The target was the FAD assembly factor SdhE from Rhodobacterales.

Target sequence: MIPGENPVTDTETRRKRLKIRAWRRGIKEMDLILGGYADAELAGMDDDQLALFEAVLGENDHDLYSWVTGQTSAPDRFAPLMAALGRRAAGLGR

Starting nanobody (VHH), numbered sequentially along the chain: QVQLVETGGGLVQAGGSLRLSCAASGNISSILFMGWFRQAPGKQRELVAAINLAGVTVYADSVKGRFTISRDNTKGSVYLQMNSLKPEDTAVYYCAARSLSSEGFEWNYWGRGTQVTVSS

The two are predicted to dock like this:
């Protein structure tokens, strides 16, 4: 386990763990959306943003997919992140 | 299945405007994303713009500020308003749709395309 609890070490370990969770989804589409977002954005997130992203990663993949595609509305607290994930989803594929 | 039909292509002078329309028919309730791609002779097909059910949009850098995608979910239609056209915009424009699919995140349905030619 990570021996230190200093803020820098904890944040780096947290980012690594969140990246793994983002890529380990039960739906291929959610791997690409969340994993791709994590690859692009995690390094720049502050603590509040990391907490929000962690909360989103805790949600059901079917719910996340429904929100990201616009089939249903996400909870208000997730709305800014869902807009960003929705843009990523719209740009995927060939 | 879904069928897509583009209209609105044609010849237009540089600086001009053109509006493409795409009508979907068939199982349109299954469509999650709609978009426009373009392909010039000898080039790879590229995404121009895409839009989800909630109206979230993405654009290629080369068209930002000049092109606007919009969608009518009730009709199953998608539109591309193209302003300030340049000769570089000359291409065949394809309407595309992505539905829920076990094959992942590929654009499932494609129109036959409509030619846009921008003359100087």
């Amino acid at each position: 386990m990570i021996p230190g609890e200093n803020p820098v070490t904890d944040t780096e370990t947290r980012r690594k763990r969140l990246k793994i969770r983002a890529w380990r989804r039960g739906i291929k589409e959610m791997d690409l959306i969340l994993g791709g977002y994590a690859d692009a954005e995690l390094a720049g997130m502050d603590d509040d943003q990391l907490a929000l992203f962690e909360a989103v990663l805790g949600e059901n993949d079917h719910d996340l997919y429904s929100w990201v595609t616009g089939q249903t509305s996400a909870p208000d607290r997730f709305a800014p992140l869902m807009a960003a994930l929705g843009r990523r989803a719209a740009g995927l594929g060939r | 299945q879904v069928q897509l039909v583009e209209t609105g292509g044609g010849l237009v002078q540089a600086g001009g405007s053109l509006r493409l329309s795409c009508a979907a028919s068939g199982n349109i309730s299954s469509i999650l994303f709609m978009g426009w791609f373009r392909q010039a002779p000898g080039k790879q097909r590229e995404l121009v713009a895409a839009i989800n059910l909630a109206g979230v949009t993405v654009y290629a850098d080369s068209v930002k500020g000049r092109f606007t995608i919009s969608r009518d979910n009730t009709k199953g239609s998608v539109y591309l308003q193209m302003n300030s056209l340049k000769p570089e915009d000359t291409a065949v424009y394809y309407c595309a749709a992505r539905s829920l699919s076990s094959e992942g995140f590929e654009w499932n349905y494609w129109g036959r395309g409509t030619q846009v030619t921008v003359s100087s």

All structures and binding effects described here were computed rather than measured.

## Step 1: positions 54 and 103

The binder edits Ala54 to Pro (CDR2) and Glu103 to Met (CDR3) looked like a large step backward in predicted binding. Ala54 had only grazed the target's Thr69 and Gly70, Glu103 had no lasting contact, and the variant could not be placed reliably on the target. Proline restricts the backbone and may have distorted CDR2, although the edits were not separated.

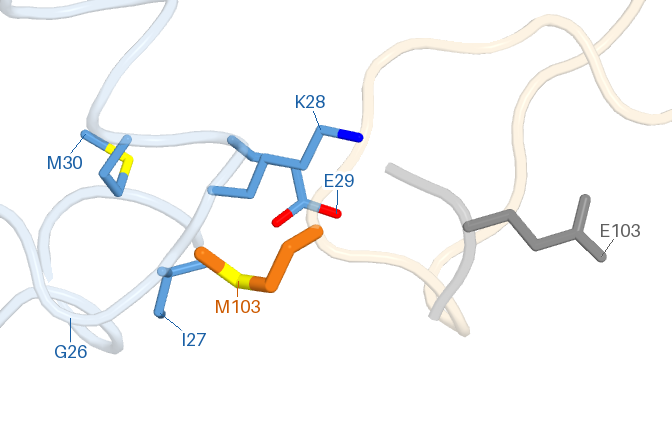
Glu103 to Met, overlaid on the earlier pose near target Lys28, Glu29 and Met30, with the old side chain gray, the new one orange and target residues blue. Throughout, dashed lines are the polar contacts of just the one model drawn; the text counts only contacts that most of the models share.

## Step 2: positions 33 and 98

Relative to the running best, Phe33 to Leu (CDR1) with Arg98 to Met (CDR3) greatly reduced predicted binding. Phe33 had rested against target Thr69, Ala89 and Ala90, while Arg98 had hydrogen-bonded to the backbone of target Ala89 and Leu92. No dependable complex emerged. Leucine offers less surface than an aromatic ring and methionine cannot donate those bonds, so either edit could have contributed.

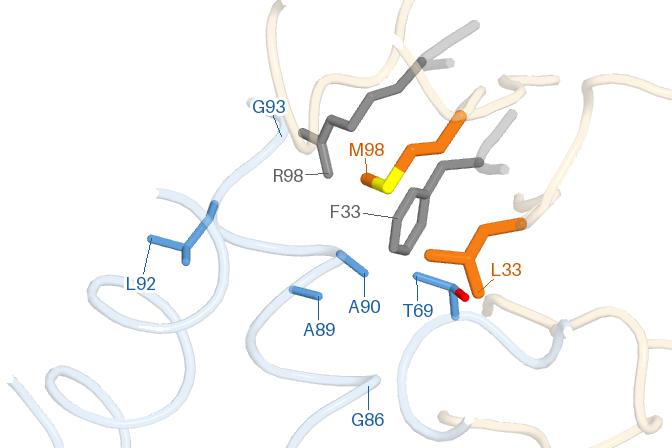
Phe33 to Leu and Arg98 to Met, with target Thr69, Ala89, Ala90 and Leu92.

## Step 3: position 52

Much weaker binding was computed for Asn52 to Arg in CDR2. The asparagine had hydrogen-bonded to the backbone of target Val68 and lain against Thr69, whereas the arginine variant had no convincing binding mode. A short amide apparently suited this close approach to the helix, where a long, charged side chain may not fit.

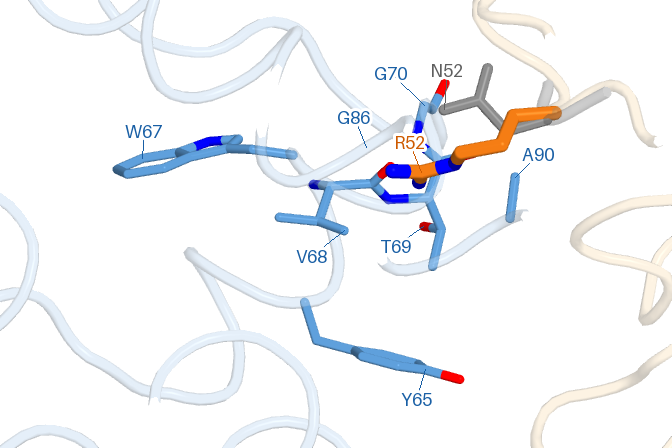
Asn52 to Arg, overlaid on the earlier pose near target Val68, Thr69 and Gly70.

## Step 4: positions 50 and 105

The mutant combining Ala50 to Leu (CDR2) and Phe105 to His (CDR3) appeared much poorer in the prediction. Ala50 had touched target Ala90, and Phe105 had occupied a largely hydrophobic patch formed by target Glu29, Leu32, Ile33, Tyr65 and Leu92. The variant's placement was uncertain. A polar histidine may have suited that patch poorly, or leucine may have crowded Ala90.

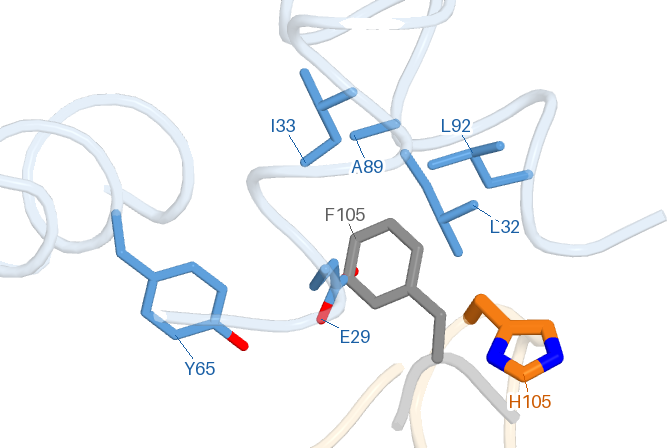
Phe105 to His, with target Glu29, Leu32, Ile33, Tyr65 and Leu92.

## Step 5: positions 98 and 104

The effect of Arg98 to His with Gly104 to Tyr, both in CDR3, was to reduce predicted binding. His98 hydrogen-bonded to target Tyr65 in place of the arginine's bonds to the Ala89 and Leu92 backbone. Gly104 had been at the fringe of target Glu29, while Tyr104 leaned on Lys28 and hydrogen-bonded to it. Binder Phe105 gained a backbone bond to Glu29, but Phe33, Val56 and Phe105 lost their respective contacts with target Ala89, Gly86 and Leu32. The new polar contacts seemingly did not offset the losses.

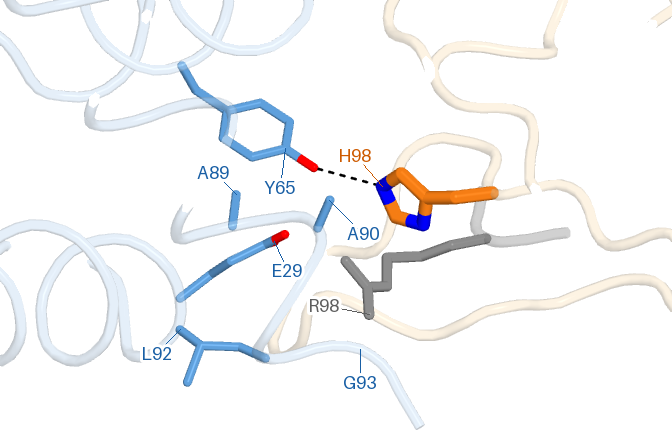
Arg98 to His, with target Tyr65, Ala89 and Leu92.

## Step 6: positions 98 and 100

For Arg98 to Ile with Leu100 to Arg, both in CDR3, the computed result was much tighter binding. Ile98 gave up the arginine's backbone bonds and made no persistent contact. Arg100 hydrogen-bonded to target Gln71, where leucine had had no regular partner.

Binder Trp107 now lay against target Ala90 and bonded to its backbone, and Ala54 met Gly70. Binder Phe105 drew away from target Leu32 and Leu92, and Val56 from Gly86. The gain may have come from the new bond to Gln71, a resettling of CDR3, or both. The pair was carried forward in the running best.

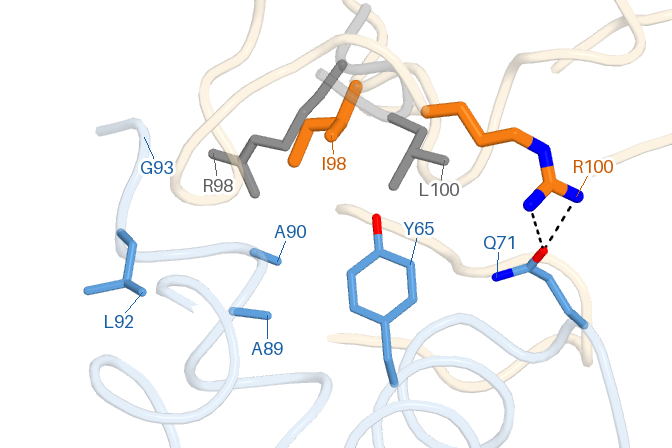
Arg98 to Ile and Leu100 to Arg, with target Gln71, Ala89, Ala90 and Leu92.

## Step 7: position 107

Trp107 to Tyr in CDR3 looked like an improvement in modelled binding. Tyrosine kept both the contact with target Ala90 and the hydrogen bond to its backbone, but lost the tryptophan's contact with Gly93. Binder Phe33 reached target Val68, and framework Leu47 reached Gly91 and Leu92. The smaller ring may have let the binder sit closer to the end of this helix. Tyr107 joined the running best.

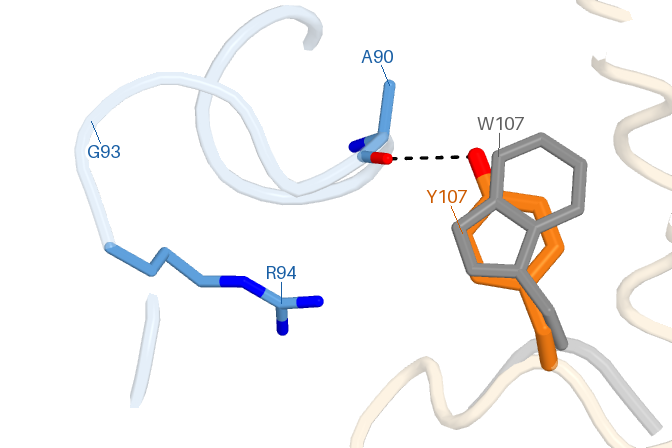
Trp107 to Tyr, with target Ala90, Gly93 and Arg94.

## Step 8: positions 58 and 103

Val58 to Ala (CDR2) with Glu103 to Arg (CDR3) did essentially nothing to predicted binding. Alanine still touched target Arg87, as valine had. Glu103 had skimmed target Lys28 and Glu29, and arginine only skimmed Glu29, so the charge reversal yielded no salt bridge. Binder Val56 gained target Ala83, while Phe33 lost Val68 and Phe105 lost Met30. Neither edit was kept.

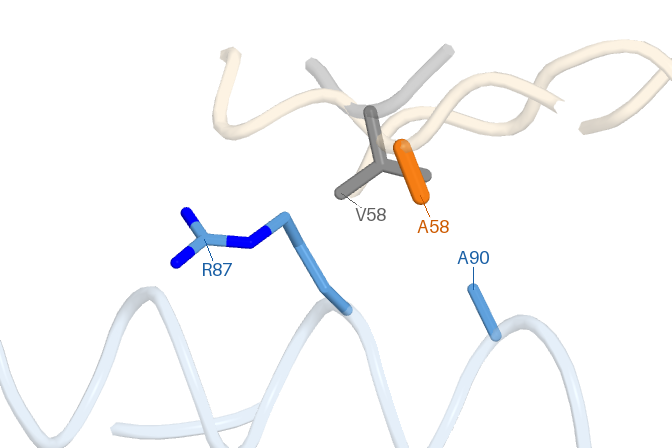
Val58 to Ala, with target Arg87 and Ala90.

## Step 9: position 33

The calculation gave far weaker binding for Phe33 to Glu in CDR1. The ring had covered target Val68, Thr69, Ala89 and Ala90, and with glutamate no trustworthy complex was obtained. Burying a carboxylate against this mostly nonpolar surface would be costly, which probably compounded the loss of the ring.

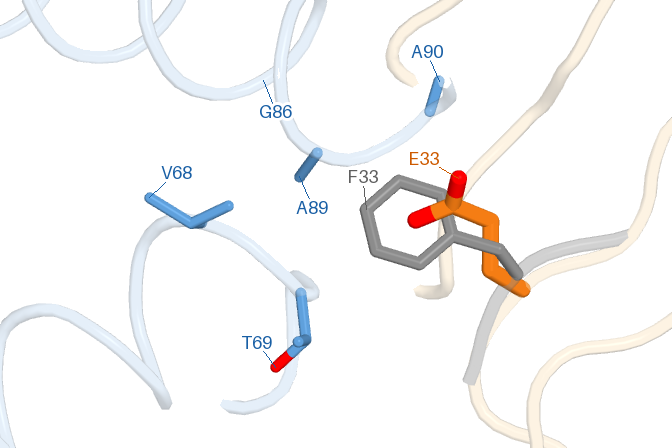
Phe33 to Glu, overlaid on the earlier pose near target Val68, Thr69, Ala89 and Ala90.

## Step 10: positions 53 and 102

The variant with Leu53 to Gly (CDR2) and Ser102 to Thr (CDR3) looked like a major setback for predicted binding. Gly53 retained the main-chain hydrogen bond with target Thr69 but lost leucine's contacts with Gly70 and Gln71. Thr102 lacked even serine's faint contact with target Glu29. Other contacts shifted, with binder Phe33 trading target Val68 for Gly86. Losing the leucine side chain and loosening CDR2 was a plausible cause, though a role for Thr102 could not be excluded.

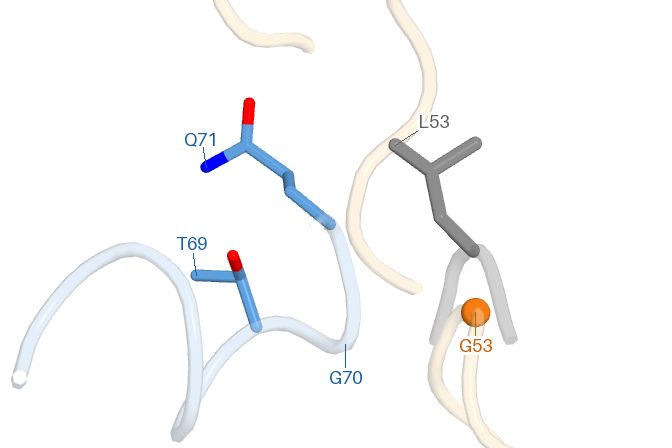
Leu53 to Gly, with target Thr69, Gly70 and Gln71.

## Step 11: position 58

Compared with the running best, Val58 to Leu in CDR2 improved predicted binding. Valine had been touching only target Arg87, and the longer leucine spanned Arg87 and Ala90, about one helical turn apart. Binder Val56 gained target Ala83, Tyr107 gained Gly93, and Glu106 bonded to the Arg94 backbone. Binder Phe33 lost target Val68, and Leu47 lost Gly91 and Leu92. Fuller nonpolar coverage of the helix probably helped, and Leu58 was carried forward.

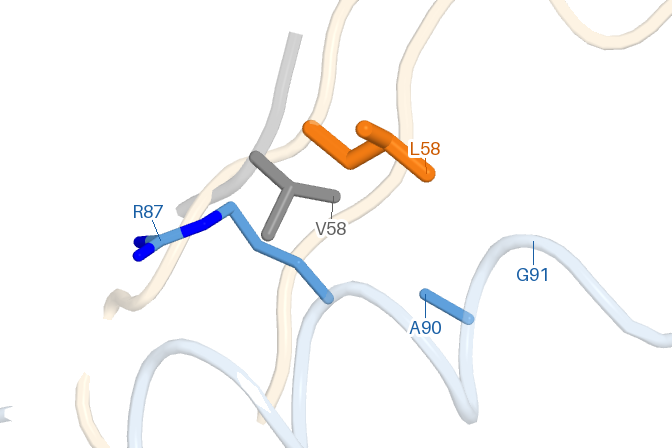
Val58 to Leu, with target Arg87, Ala90 and Gly91.

## Step 12: position 58

Computed binding was about the same for Leu58 to Phe. The ring kept target Arg87 and Ala90 and added Gly86. Binder Phe33 and Leu47 gained contacts, but Val56 lost target Ala83, Glu106 lost its bond to Arg94, and Tyr107 lost Gly93. The extra bulk seemed to redistribute the interface without improving it, and leucine remained in the running best.

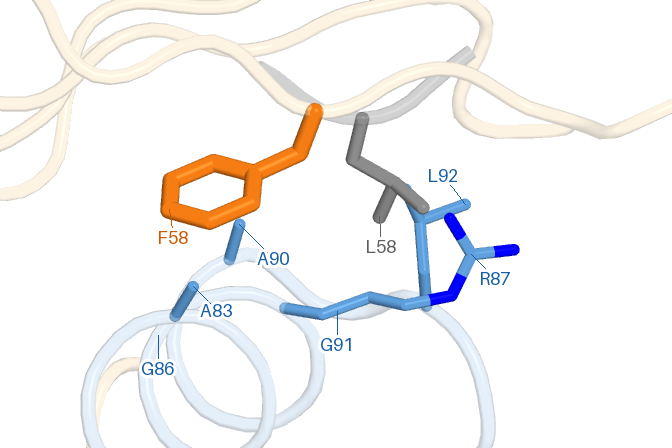
Leu58 to Phe, with target Gly86, Arg87 and Ala90.

## Step 13: position 103

Glu103 to Lys in CDR3 appeared neutral for predicted binding. Both side chains only brushed target Glu29, and no other contact changed. As with arginine in step 8, a positive charge brought no evident benefit, probably because this position lay too far out to form a salt bridge. Glu103 was retained.

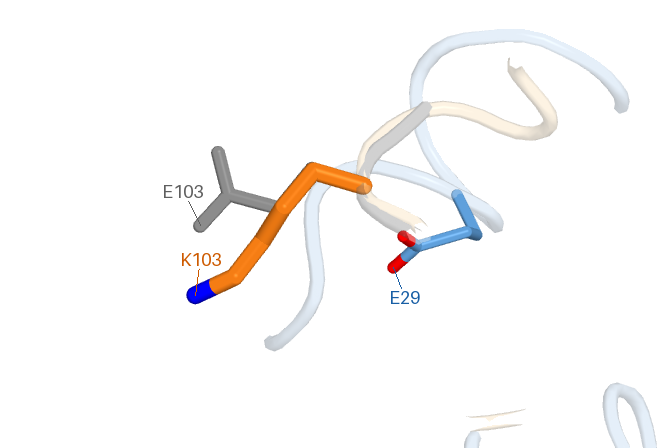
Glu103 to Lys, with target Glu29.

## Step 14: positions 57 and 102

Thr57 to Ile (CDR2) with Ser102 to Asn (CDR3) sharply reduced modelled binding. Residue 57 stayed in marginal contact with target Arg87, and Asn102 lost serine's slight contact with Glu29. These local changes did not explain so large a drop. However, the bond from the binder's Gly104 backbone to target Glu29 disappeared, as did the bond from Glu106 to the Arg94 backbone, suggesting that CDR3 had shifted.

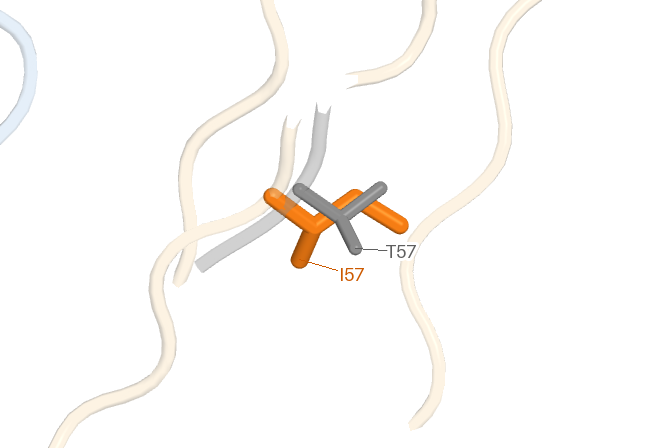
Thr57 to Ile, with no target residue close enough to be drawn.

## Step 15: positions 102 and 104

Far weaker binding was predicted for Ser102 to Arg with Gly104 to Arg, both in CDR3. Ser102 had lain at the edge of target Glu29 and Gly104 had bonded to it through the backbone, but the variant found no well-defined position. Although the glutamate might have attracted arginines, the loop may have needed small residues to hold its shape.

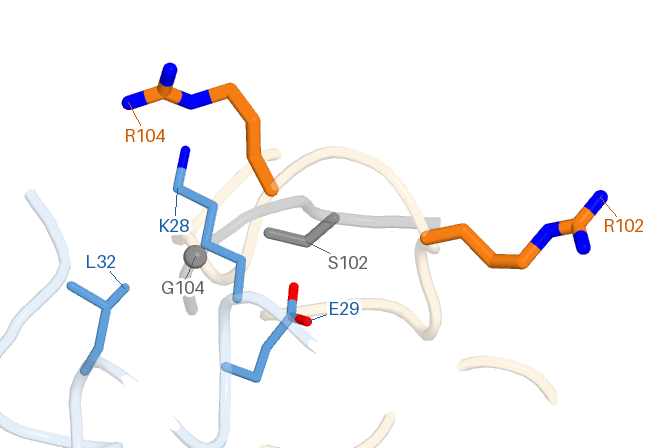
Ser102 to Arg and Gly104 to Arg, overlaid on the earlier pose near target Lys28, Glu29 and Leu32.

## Step 16: position 53

Leu53 to Asp in CDR2 looked like a large step backward in computed binding. Leucine had lain over target Gly70 and Gln71 while its main chain bonded to that of Thr69. The aspartate variant could not be positioned with confidence. Together with the glycine variant, this suggested that the target loop favored a substantial nonpolar side chain.

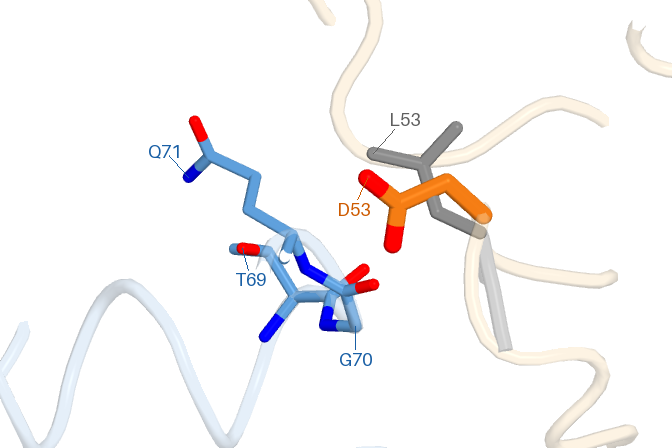
Leu53 to Asp, overlaid on the earlier pose near target Thr69, Gly70 and Gln71.

## Step 17: positions 32 and 98

Relative to the running best, the binder edits Leu32 to Phe (CDR1) and Ile98 to Arg (CDR3) greatly lowered predicted binding. Phe32 touched target Tyr65, Thr69 and Gln71, just as leucine had. Unlike the unengaged isoleucine, Arg98 formed a salt bridge with target Glu29, bonded to the Ala89 and Leu92 backbone, and lay against Leu92.

However, binder Arg100 exchanged its bond to target Gln71 for contact with Tyr65, Gly104 lost its bond to Glu29, and Phe105 left Ile33. Arg98 may have competed with the rest of CDR3, or Phe32 may have displaced Arg100 from Gln71. Neither edit was kept.

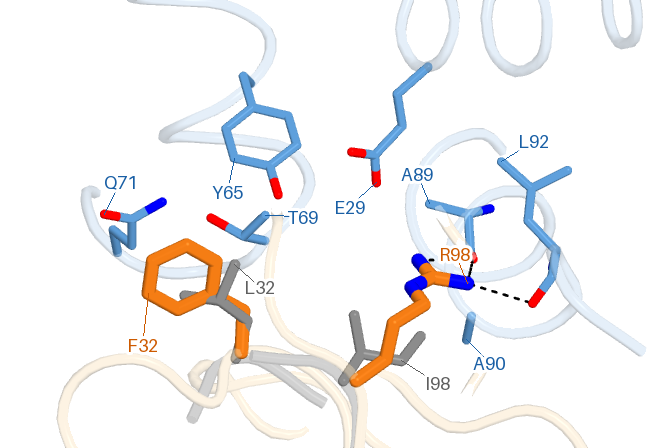
Leu32 to Phe and Ile98 to Arg, with target Glu29, Tyr65, Gln71, Ala89 and Leu92.

## The final design and the target's preferences

The best design overall came from step 11 and carried Val58 to Leu, Arg98 to Ile, Leu100 to Arg and Trp107 to Tyr. Its predicted binding was far better than that of the starting nanobody, and its interface was modelled with confidence.

Final sequence: QVQLVETGGGLVQAGGSLRLSCAASGNISSILFMGWFRQAPGKQRELVAAINLAGVTLYADSVKGRFTISRDNTKGSVYLQMNSLKPEDTAVYYCAAISRSSEGFEYNYWGRGTQVTVSS

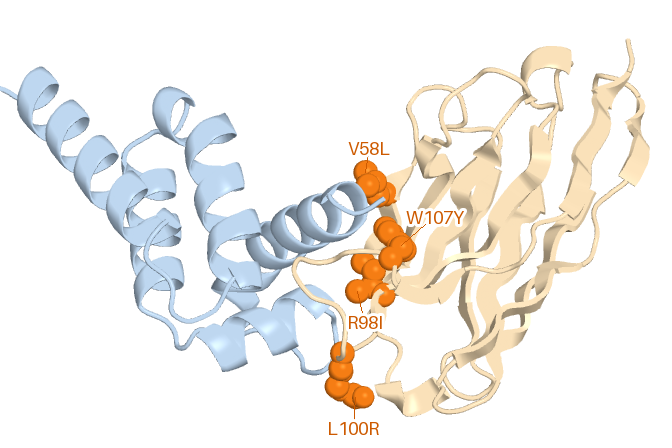
The final complex, with the target pale blue, the binder pale orange and the side chains that differ from the start as orange spheres.

The predictions favored nonpolar coverage of the target's helices. Binder Phe33 covered Thr69, Ala89 and Ala90, and Phe105 covered Glu29, Ile33, Tyr65 and Ala89, although only position 33 was tested alone. Leucine or phenylalanine at binder position 58 spanned target Arg87 and Ala90, and tyrosine was preferred to tryptophan at 107, beside the Ala90 backbone.

Around target residues 68 to 71, the predictions favored a short hydrogen-bonding side chain at binder position 52 and a nonpolar one such as leucine at 53. They also favored Ile98 paired with an Arg100 that could reach target Gln71.

The edits to avoid, on these predictions, were acidic residues at binder positions 33 and 53 and arginine at 52. Every variant that replaced Ser102 or Gly104 also fared worse, though each carried a second edit. Charge reversal at 103 offered no predicted gain, and new polar contacts in CDR3 did not by themselves ensure a better design.